Fitting a nanobody to a STAS/SEC14 domain-containing protein

This site asks a binder to handle two kinds of chemistry at once. On the target, a STAS/SEC14 domain-containing protein from Pontibacter, leucines, methionines and phenylalanines lie beside an acidic helix and a stretch of accessible backbone. Covering the oily surface also takes water away from nearby polar groups, which then need new partners.

The target sequence: MNVYKSVSLEVSTGESHRRLLLRCRAKLNSIEFREGVVEALQHAEAHQIKQWLLDLREIGELDEEEEEWLQRYLFPCLMSKLGTGNYVAMVLSNRCYRNMEEQSGSFGLESYNEMVIIKVFCHLVDAESWLDGKEASQAS

The starting nanobody (VHH): QLQLVESGGGLVQAGGSMRLSCAASRNVDYSRVGWHRQAPGKQRELVAKIFFGSTTYADSVKGRFTISRDNTKNTVYLQMNSLKVEDTAVYYCAAVLYFSFKVYWGQGTQVTVSS

Predicted complex (target, then binder):
Amino acid sequence: MNVYKSVSLEVSTGESHRRLLLRCRAKLNSIEFREGVVEALQHAEAHQIKQWLLDLREIGELDEEEEEWLQRYLFPCLMSKLGTGNYVAMVLSNRCYRNMEEQSGSFGLESYNEMVIIKVFCHLVDAESWLDGKEASQAS
Amino acid sequence: QLQLVESGGGLVQAGGSMRLSCAASRNVDYSRVGWHRQAPGKQRELVAKIFFGSTTYADSVKGRFTISRDNTKNTVYLQMNSLKVEDTAVYYCAAVLYFSFKVYWGQGTQVTVSS
């Protein structure tokens, strides 16, 4: 299902409708970016979706204002609107992933508490497998 | 661009206490922040980290060190108690900004524990 679509950002649900997929394209437009994130959060709240797959391999570099907006808006909204068990898989380009790994190892690649669990990947398949594992452990 | 400035290091006797501060140039409330240390001739190692109020510690410092955050001051602290000579190192603050895809490091502060 398509939740939001623009030139620079696409937001959709996966085939199972239990995951939000955000795919950023070449040059991100800040208006489209914020609109897409707001629509994604509204959809996640309405449908109780707690799995996020952020395909950021082609995002490029965000302006400091957009980074700050995301820091103050996305994660706090996940916690306040959806509570515990929010999983965020971030897929980076190979170069960005290696840079984070070289700078800090796992310190930069994983962050978690009981409300938001973030993990960084360089391959989409690995991110999907990680999210699938969380769905299987909860389904009973 | 995020800047991290450590302070509070110095000379302290074994068994003593010391508090390190990491002042951030902008809000890091929703970022992972951690303290690392590097002793002479050794690899840099994680000491403590904080993410949305969840804290984790290296086994060597559990029960002696406490990481905390004052969001009104954009500052992360490391309270170090029952200090040992083995705790002598340069201590570095680090923060992850997920959407800049970078880990930012301070320049470090020296902690020296004398017997």

All structures and outcomes here are computed predictions, with no measurements behind them. Numbering is sequential along each chain and follows no antibody scheme. Each mutant is made from, and compared with, the best design so far, called the baseline.

At the start, the binder's CDR3 loop sets Y98, F99 and F101 against hydrophobic target residues, while V96, V103 and several other binder side chains surround target F107. CDR1 reaches from target E64 and Q71 across to S111, and CDR2 touches target F75, M79 and the region around Y112.

Q: How would you characterise the impact of V96L with V103I on the bound state?

A: The bound state is predicted to be destabilised, so the baseline stays. In CDR3, L96 keeps valine's contacts with target F107 and G108 and adds M100. I103 also meets target M100 but leaves Q103, S104 and F107. The extra bulk may fit poorly around F107, though neither substitution is tested alone.

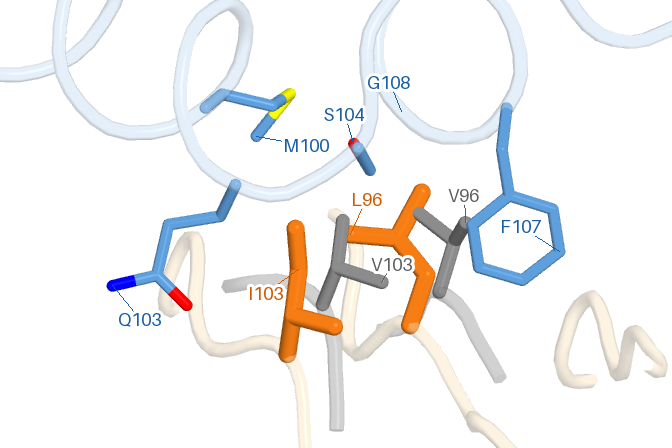
V96L and V103I beside target M100, Q103, S104 and F107, with old side chains gray, new ones orange and target residues blue. Throughout, dashed lines are the polar contacts of just the one model drawn; the text counts only contacts that most of the models share.

Q: Is the Y30N mutant an improvement over the baseline for binding the target?

A: No, it is predicted to be on par, and is not kept. The CDR1 tyrosine rests against target Q71, R72 and P76. Asparagine gives up R72 but hydrogen-bonds to the Q71 backbone, which suggests that the ring is dispensable.

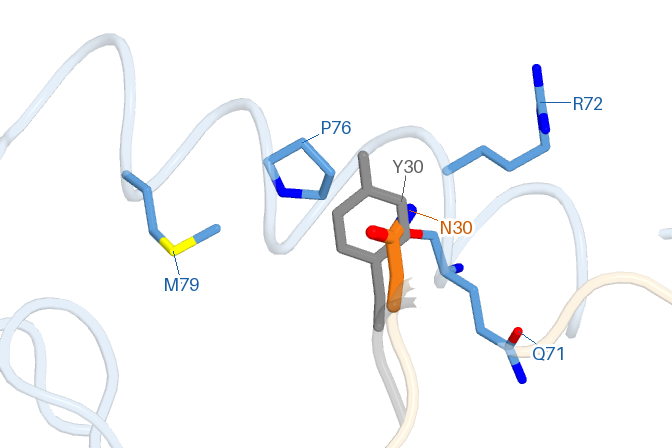
Y30N beside target Q71, R72 and P76.

Q: Does the mutant carrying S31M and F99Y bind less or more avidly than the baseline?

A: Less avidly, by prediction, and both are dropped. In CDR1, methionine loses serine's hydrogen bond to target Q71 and finds no lasting replacement. In CDR3, Y99 makes backbone hydrogen bonds with target L62 and E67 but no longer touches L54 and L56. Either the missing Q71 bond or a hydroxyl in oily surroundings could be responsible.

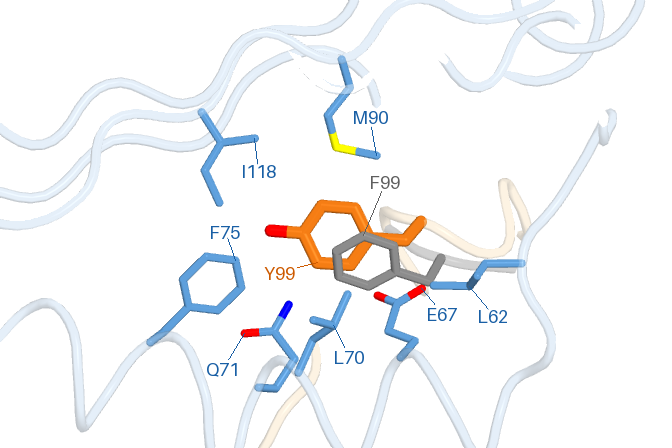
F99Y among target L62, E67, L70, F75 and M90.

Q: What is the expected affinity change for the S31N mutant?

A: None to speak of is expected, so serine stays. Asparagine preserves this CDR1 position's hydrogen bond to target Q71 and adds some packing against it. Either small polar side chain seems to serve.

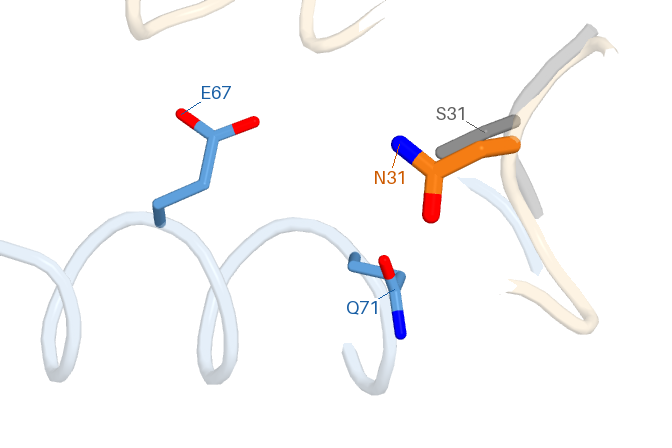
S31N beside target E67 and Q71.

Q: Does S100Q make this nanobody a weaker binder?

A: It is predicted to be stronger, in fact, and becomes the baseline. The CDR3 serine only grazes target E67, whereas glutamine lies against it and forms a hydrogen bond. Binder F99 also gains contact with E67. A larger side chain may settle the loop against the helix, although this does not show that the hydrogen bond itself is needed.

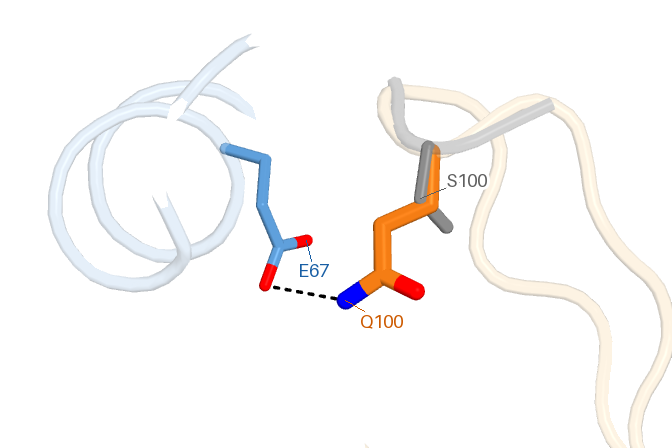
S100Q beside target E67.

Q: How would you characterise the impact of F51Y on the bound state?

A: The modelled bound state is destabilised, and phenylalanine stays. This CDR2 ring lies against target S111, Y112 and I118. Tyrosine adds hydrogen bonds with target N113 and the V116 backbone but loses I118, and binder R32 loses its bond to target S111. The new polar contacts apparently do not repay the disturbed fit.

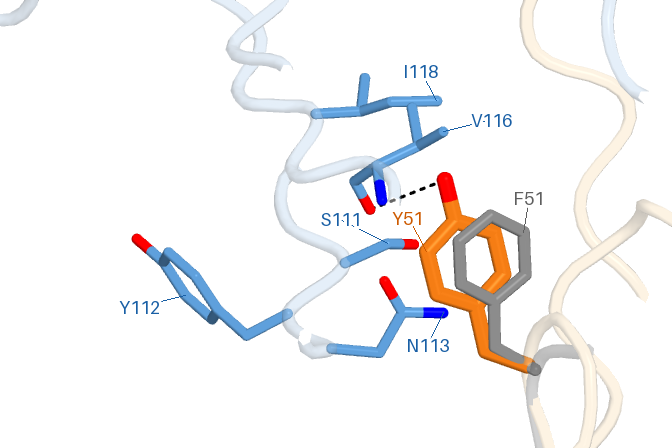
F51Y among target S111, Y112, N113, V116 and I118.

Q: Is the K102V mutant an improvement over the baseline?

A: No, it is a predicted step backward and is set aside. Both lysine and valine merely brush target M100 and Q103, so direct contacts do not explain the result. Binder Q100 loses its hydrogen bond to target E67, hinting that the branched valine alters the shape of CDR3.

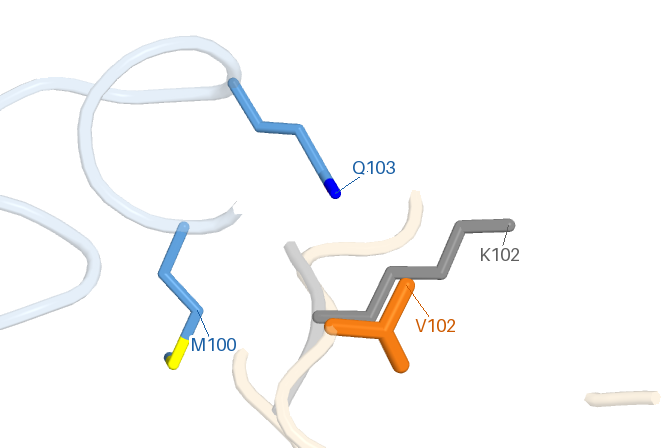
K102V near target M100 and Q103.

Q: May I ask whether the R32Q mutant binds less or more avidly than the baseline?

A: Far more avidly, by prediction, and R32Q joins S100Q in the baseline. Like arginine, this CDR1 glutamine hydrogen-bonds to target S111 and the backbone of F107 and E110, while lying against F107 and S111. Elsewhere, binder K49 gains contact with target F107, and binder Y98 bonds to the target S111 backbone.

The position's own contacts are unchanged and cannot explain so large a gain. Plausibly, glutamine satisfies the same partners without the cost of burying a bulky, charged group.

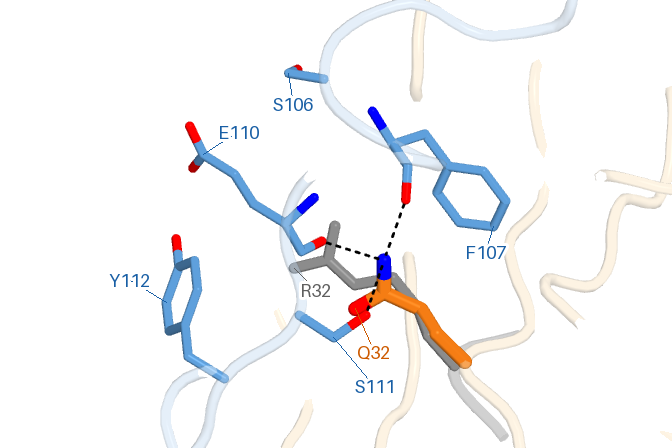
R32Q beside target F107, E110 and S111.

Q: What is the expected affinity change for R26H with Y30D?

A: Essentially none is predicted, and the baseline stands. Histidine gives up arginine's salt bridges to target E64 and E67. Aspartate loses tyrosine's contacts with target R72 and P76 but stays on Q71, adding a backbone hydrogen bond. These CDR1 side chains seem to contribute little, as is common for salt bridges that compete with water.

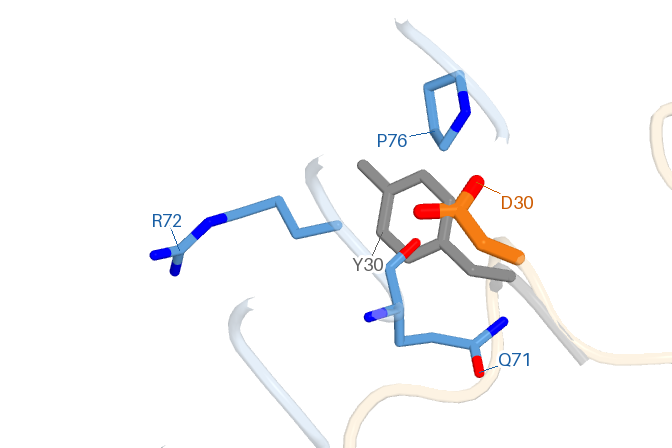
Y30D beside target Q71, R72 and P76.

Q: Might you tell me if Q32Y makes the nanobody a weaker binder?

A: Yes, a far weaker one in the prediction, so glutamine stays. Tyrosine still touches target F107 and S111, but the hydrogen bonds to S111 and the backbone of F107 and E110 disappear. Arginine and glutamine both supply these, so the ring probably covers polar groups without satisfying them.

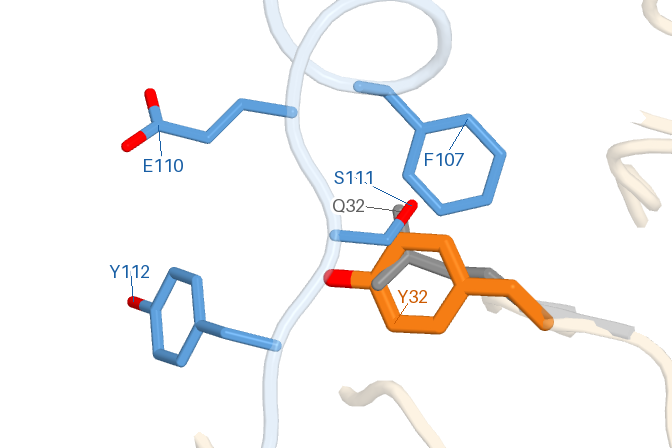
Q32Y beside target F107, E110, S111 and Y112.

Q: How would you characterise the impact of V103Q on the bound state?

A: The computed bound state is greatly destabilised, and valine stays. The new CDR3 glutamine hydrogen-bonds to target S104 and the backbone of target Q103, but loses valine's contact with F107. A compact hydrophobic group beside that ring appears to be worth more than added polar bonding.

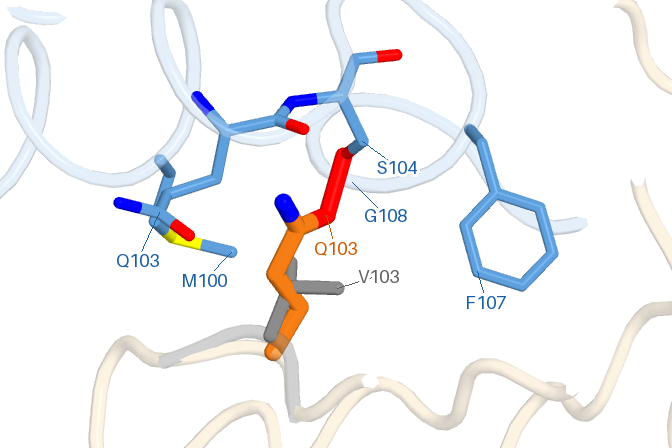
Binder V103Q beside target Q103, S104 and F107.

Q: Is the R26Y mutant an improvement over the baseline?

A: No, its predicted binding is on par, so arginine remains. Tyrosine leans on target E64 in place of the salt bridges to E64 and E67. As with histidine, this suggests that a positive charge is optional at this CDR1 position.

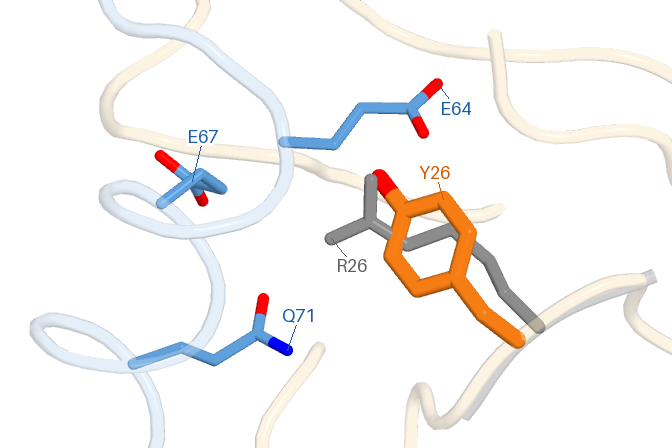
R26Y near target E64, E67 and Q71.

Q: Does the Q100N mutant bind less or more avidly than the baseline?

A: About equally avidly, as modelled, and glutamine is retained. The shorter asparagine hardly reaches target E67 and loses the hydrogen bond. That bond alone is therefore unlikely to account for glutamine's advantage over serine.

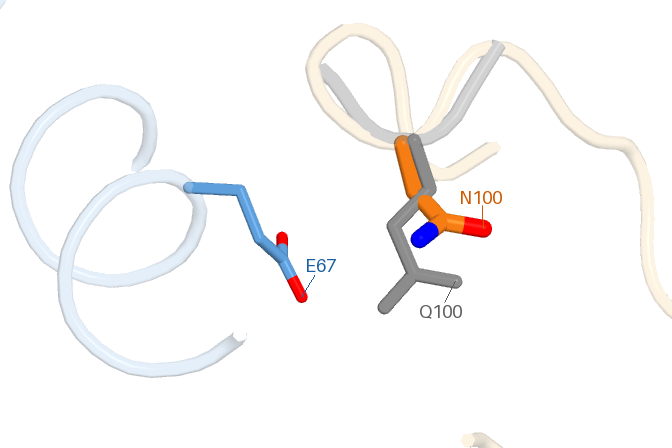
Q100N beside target E67.

Q: What is the expected affinity change for F51L with F99Y?

A: A large decrease is expected, and neither is kept. In CDR2, leucine holds on to target S111, Y112 and N113 but loses V116 and I118. In CDR3, tyrosine leaves target F75 and M90 and hydrogen-bonds to Q71, which loses its bond to binder S31. Both positions surrender hydrophobic contacts, a likely cost that cannot be divided between them.

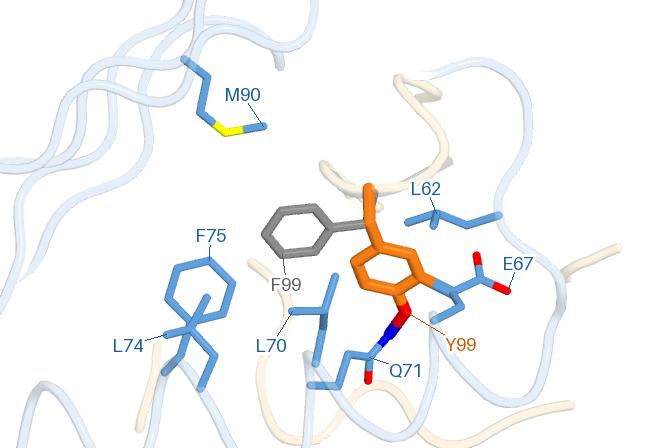
F99Y among target E67, L70, Q71, F75 and M90.

Q: Does Q32Y together with V33I make the nanobody a weaker binder?

A: Yes, it is predicted to be far weaker, and the baseline holds. Tyrosine again forfeits glutamine's hydrogen bonds to target F107, E110 and S111. Next door in CDR1, valine and isoleucine alike scarcely meet target F107. Since Q32Y alone also brings a large loss, it is the probable cause, and V33I offers no evident rescue.

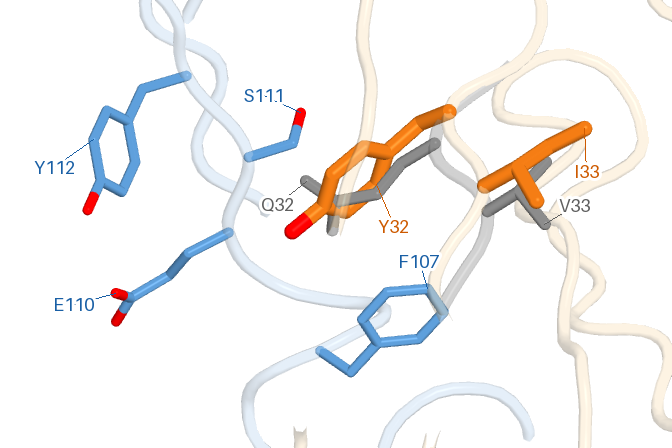
Q32Y and V33I near target F107, E110 and S111.

Q: How would you characterise the impact of L97S with F101Q on the bound state?

A: The bound state is predicted to be stabilised, and both CDR3 substitutions enter the baseline. Serine settles against target E67, which leucine only skimmed. Glutamine keeps phenylalanine's contacts with target L92 and C96, and trades packing against L56 and I59 for a hydrogen bond to the L56 backbone.

The backbones of binder S31 and V96 also gain bonds to target Q71. The loop may be reseating to pair more polar groups, but the credit belongs to the two substitutions jointly.

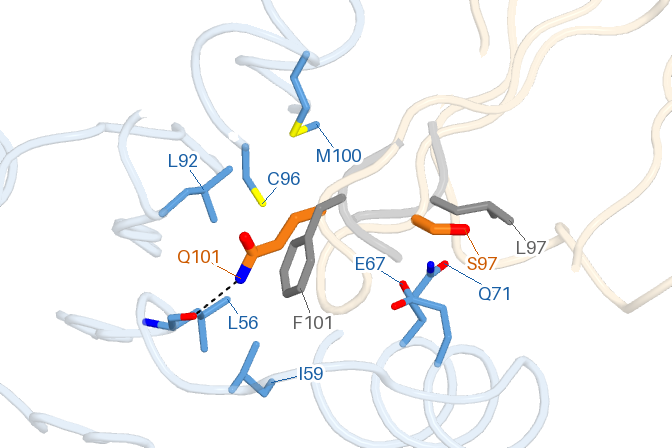
L97S and F101Q among target L56, I59, E67, L92 and C96.

Q: Is the Q100V mutant an improvement over the baseline?

A: No, it is computed to be on par and is not adopted. In this baseline, glutamine hydrogen-bonds to target E64 and the L62 backbone. Valine loses those bonds, yet keeps the packing against L62 and E67 and the bond from its own backbone to E67. The side-chain amide appears unnecessary.

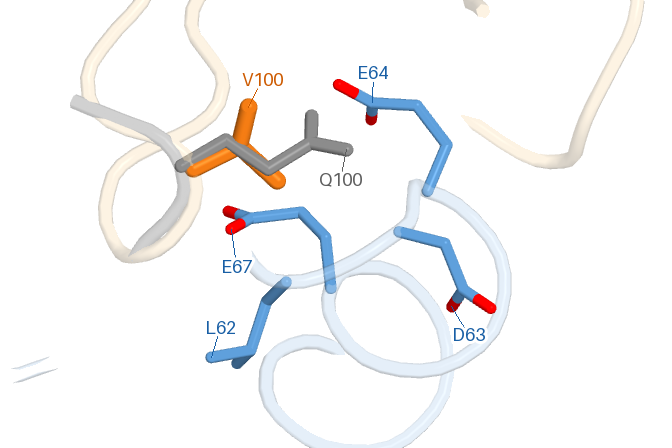
Q100V beside target L62, E64 and E67.

Q: Does the Y104F mutant bind less or more avidly than the baseline?

A: About equally avidly, by prediction, so tyrosine stays. Removing this CDR3 hydroxyl removes a hydrogen bond to target E64 and leaves little contact there. Water may serve that glutamate just as well.

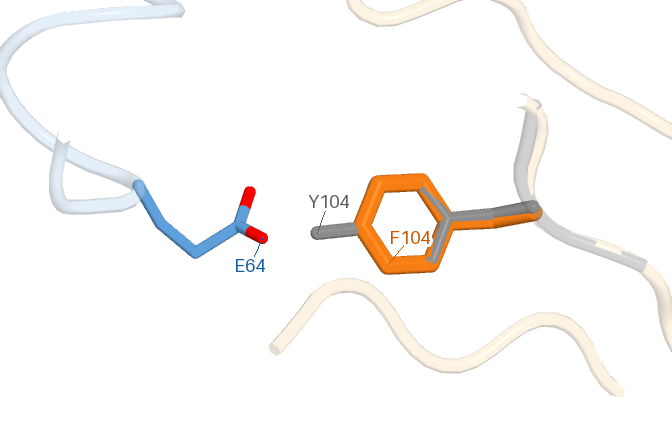
Y104F near target E64.

The best design overall carries R32Q, L97S, S100Q and F101Q. It is predicted to bind far better than the starting nanobody, and its interface is modelled with confidence.

Its sequence: QLQLVESGGGLVQAGGSMRLSCAASRNVDYSQVGWHRQAPGKQRELVAKIFFGSTTYADSVKGRFTISRDNTKNTVYLQMNSLKVEDTAVYYCAAVSYFQQKVYWGQGTQVTVSS

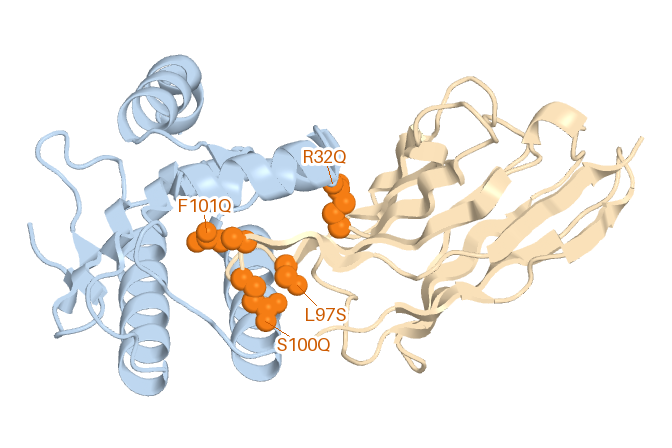
The final complex, with the target pale blue, the binder pale orange and the side chains changed by R32Q, L97S, S100Q and F101Q as orange spheres.

The predictions favor a binder that pairs the target's backbone with neutral polar groups while keeping its hydrophobic patches covered. The clearest preference is for glutamine at binder position 32, bonding to target F107, E110 and S111. Hydrophobic coverage appears to depend on binder F51 against target I118, binder V103 against target F107, and probably binder F99 against target L70 and M90. Binder Y98 also sits in this interface, though it is never varied.

Within CDR3, the predictions favor S97 and Q101 together, lysine over valine at 102, and glutamine over serine at 100, where asparagine or valine does about as well as glutamine. Binder position 31 suits a small hydrogen-bonding partner for target Q71, while 26, 30 and 104 tolerate the alternatives tried. The predictions argue against tyrosine at 32 or 51 and glutamine at 103, and less directly against tyrosine at 99, leucine at 51, methionine at 31 and added bulk at 96 and 103 together.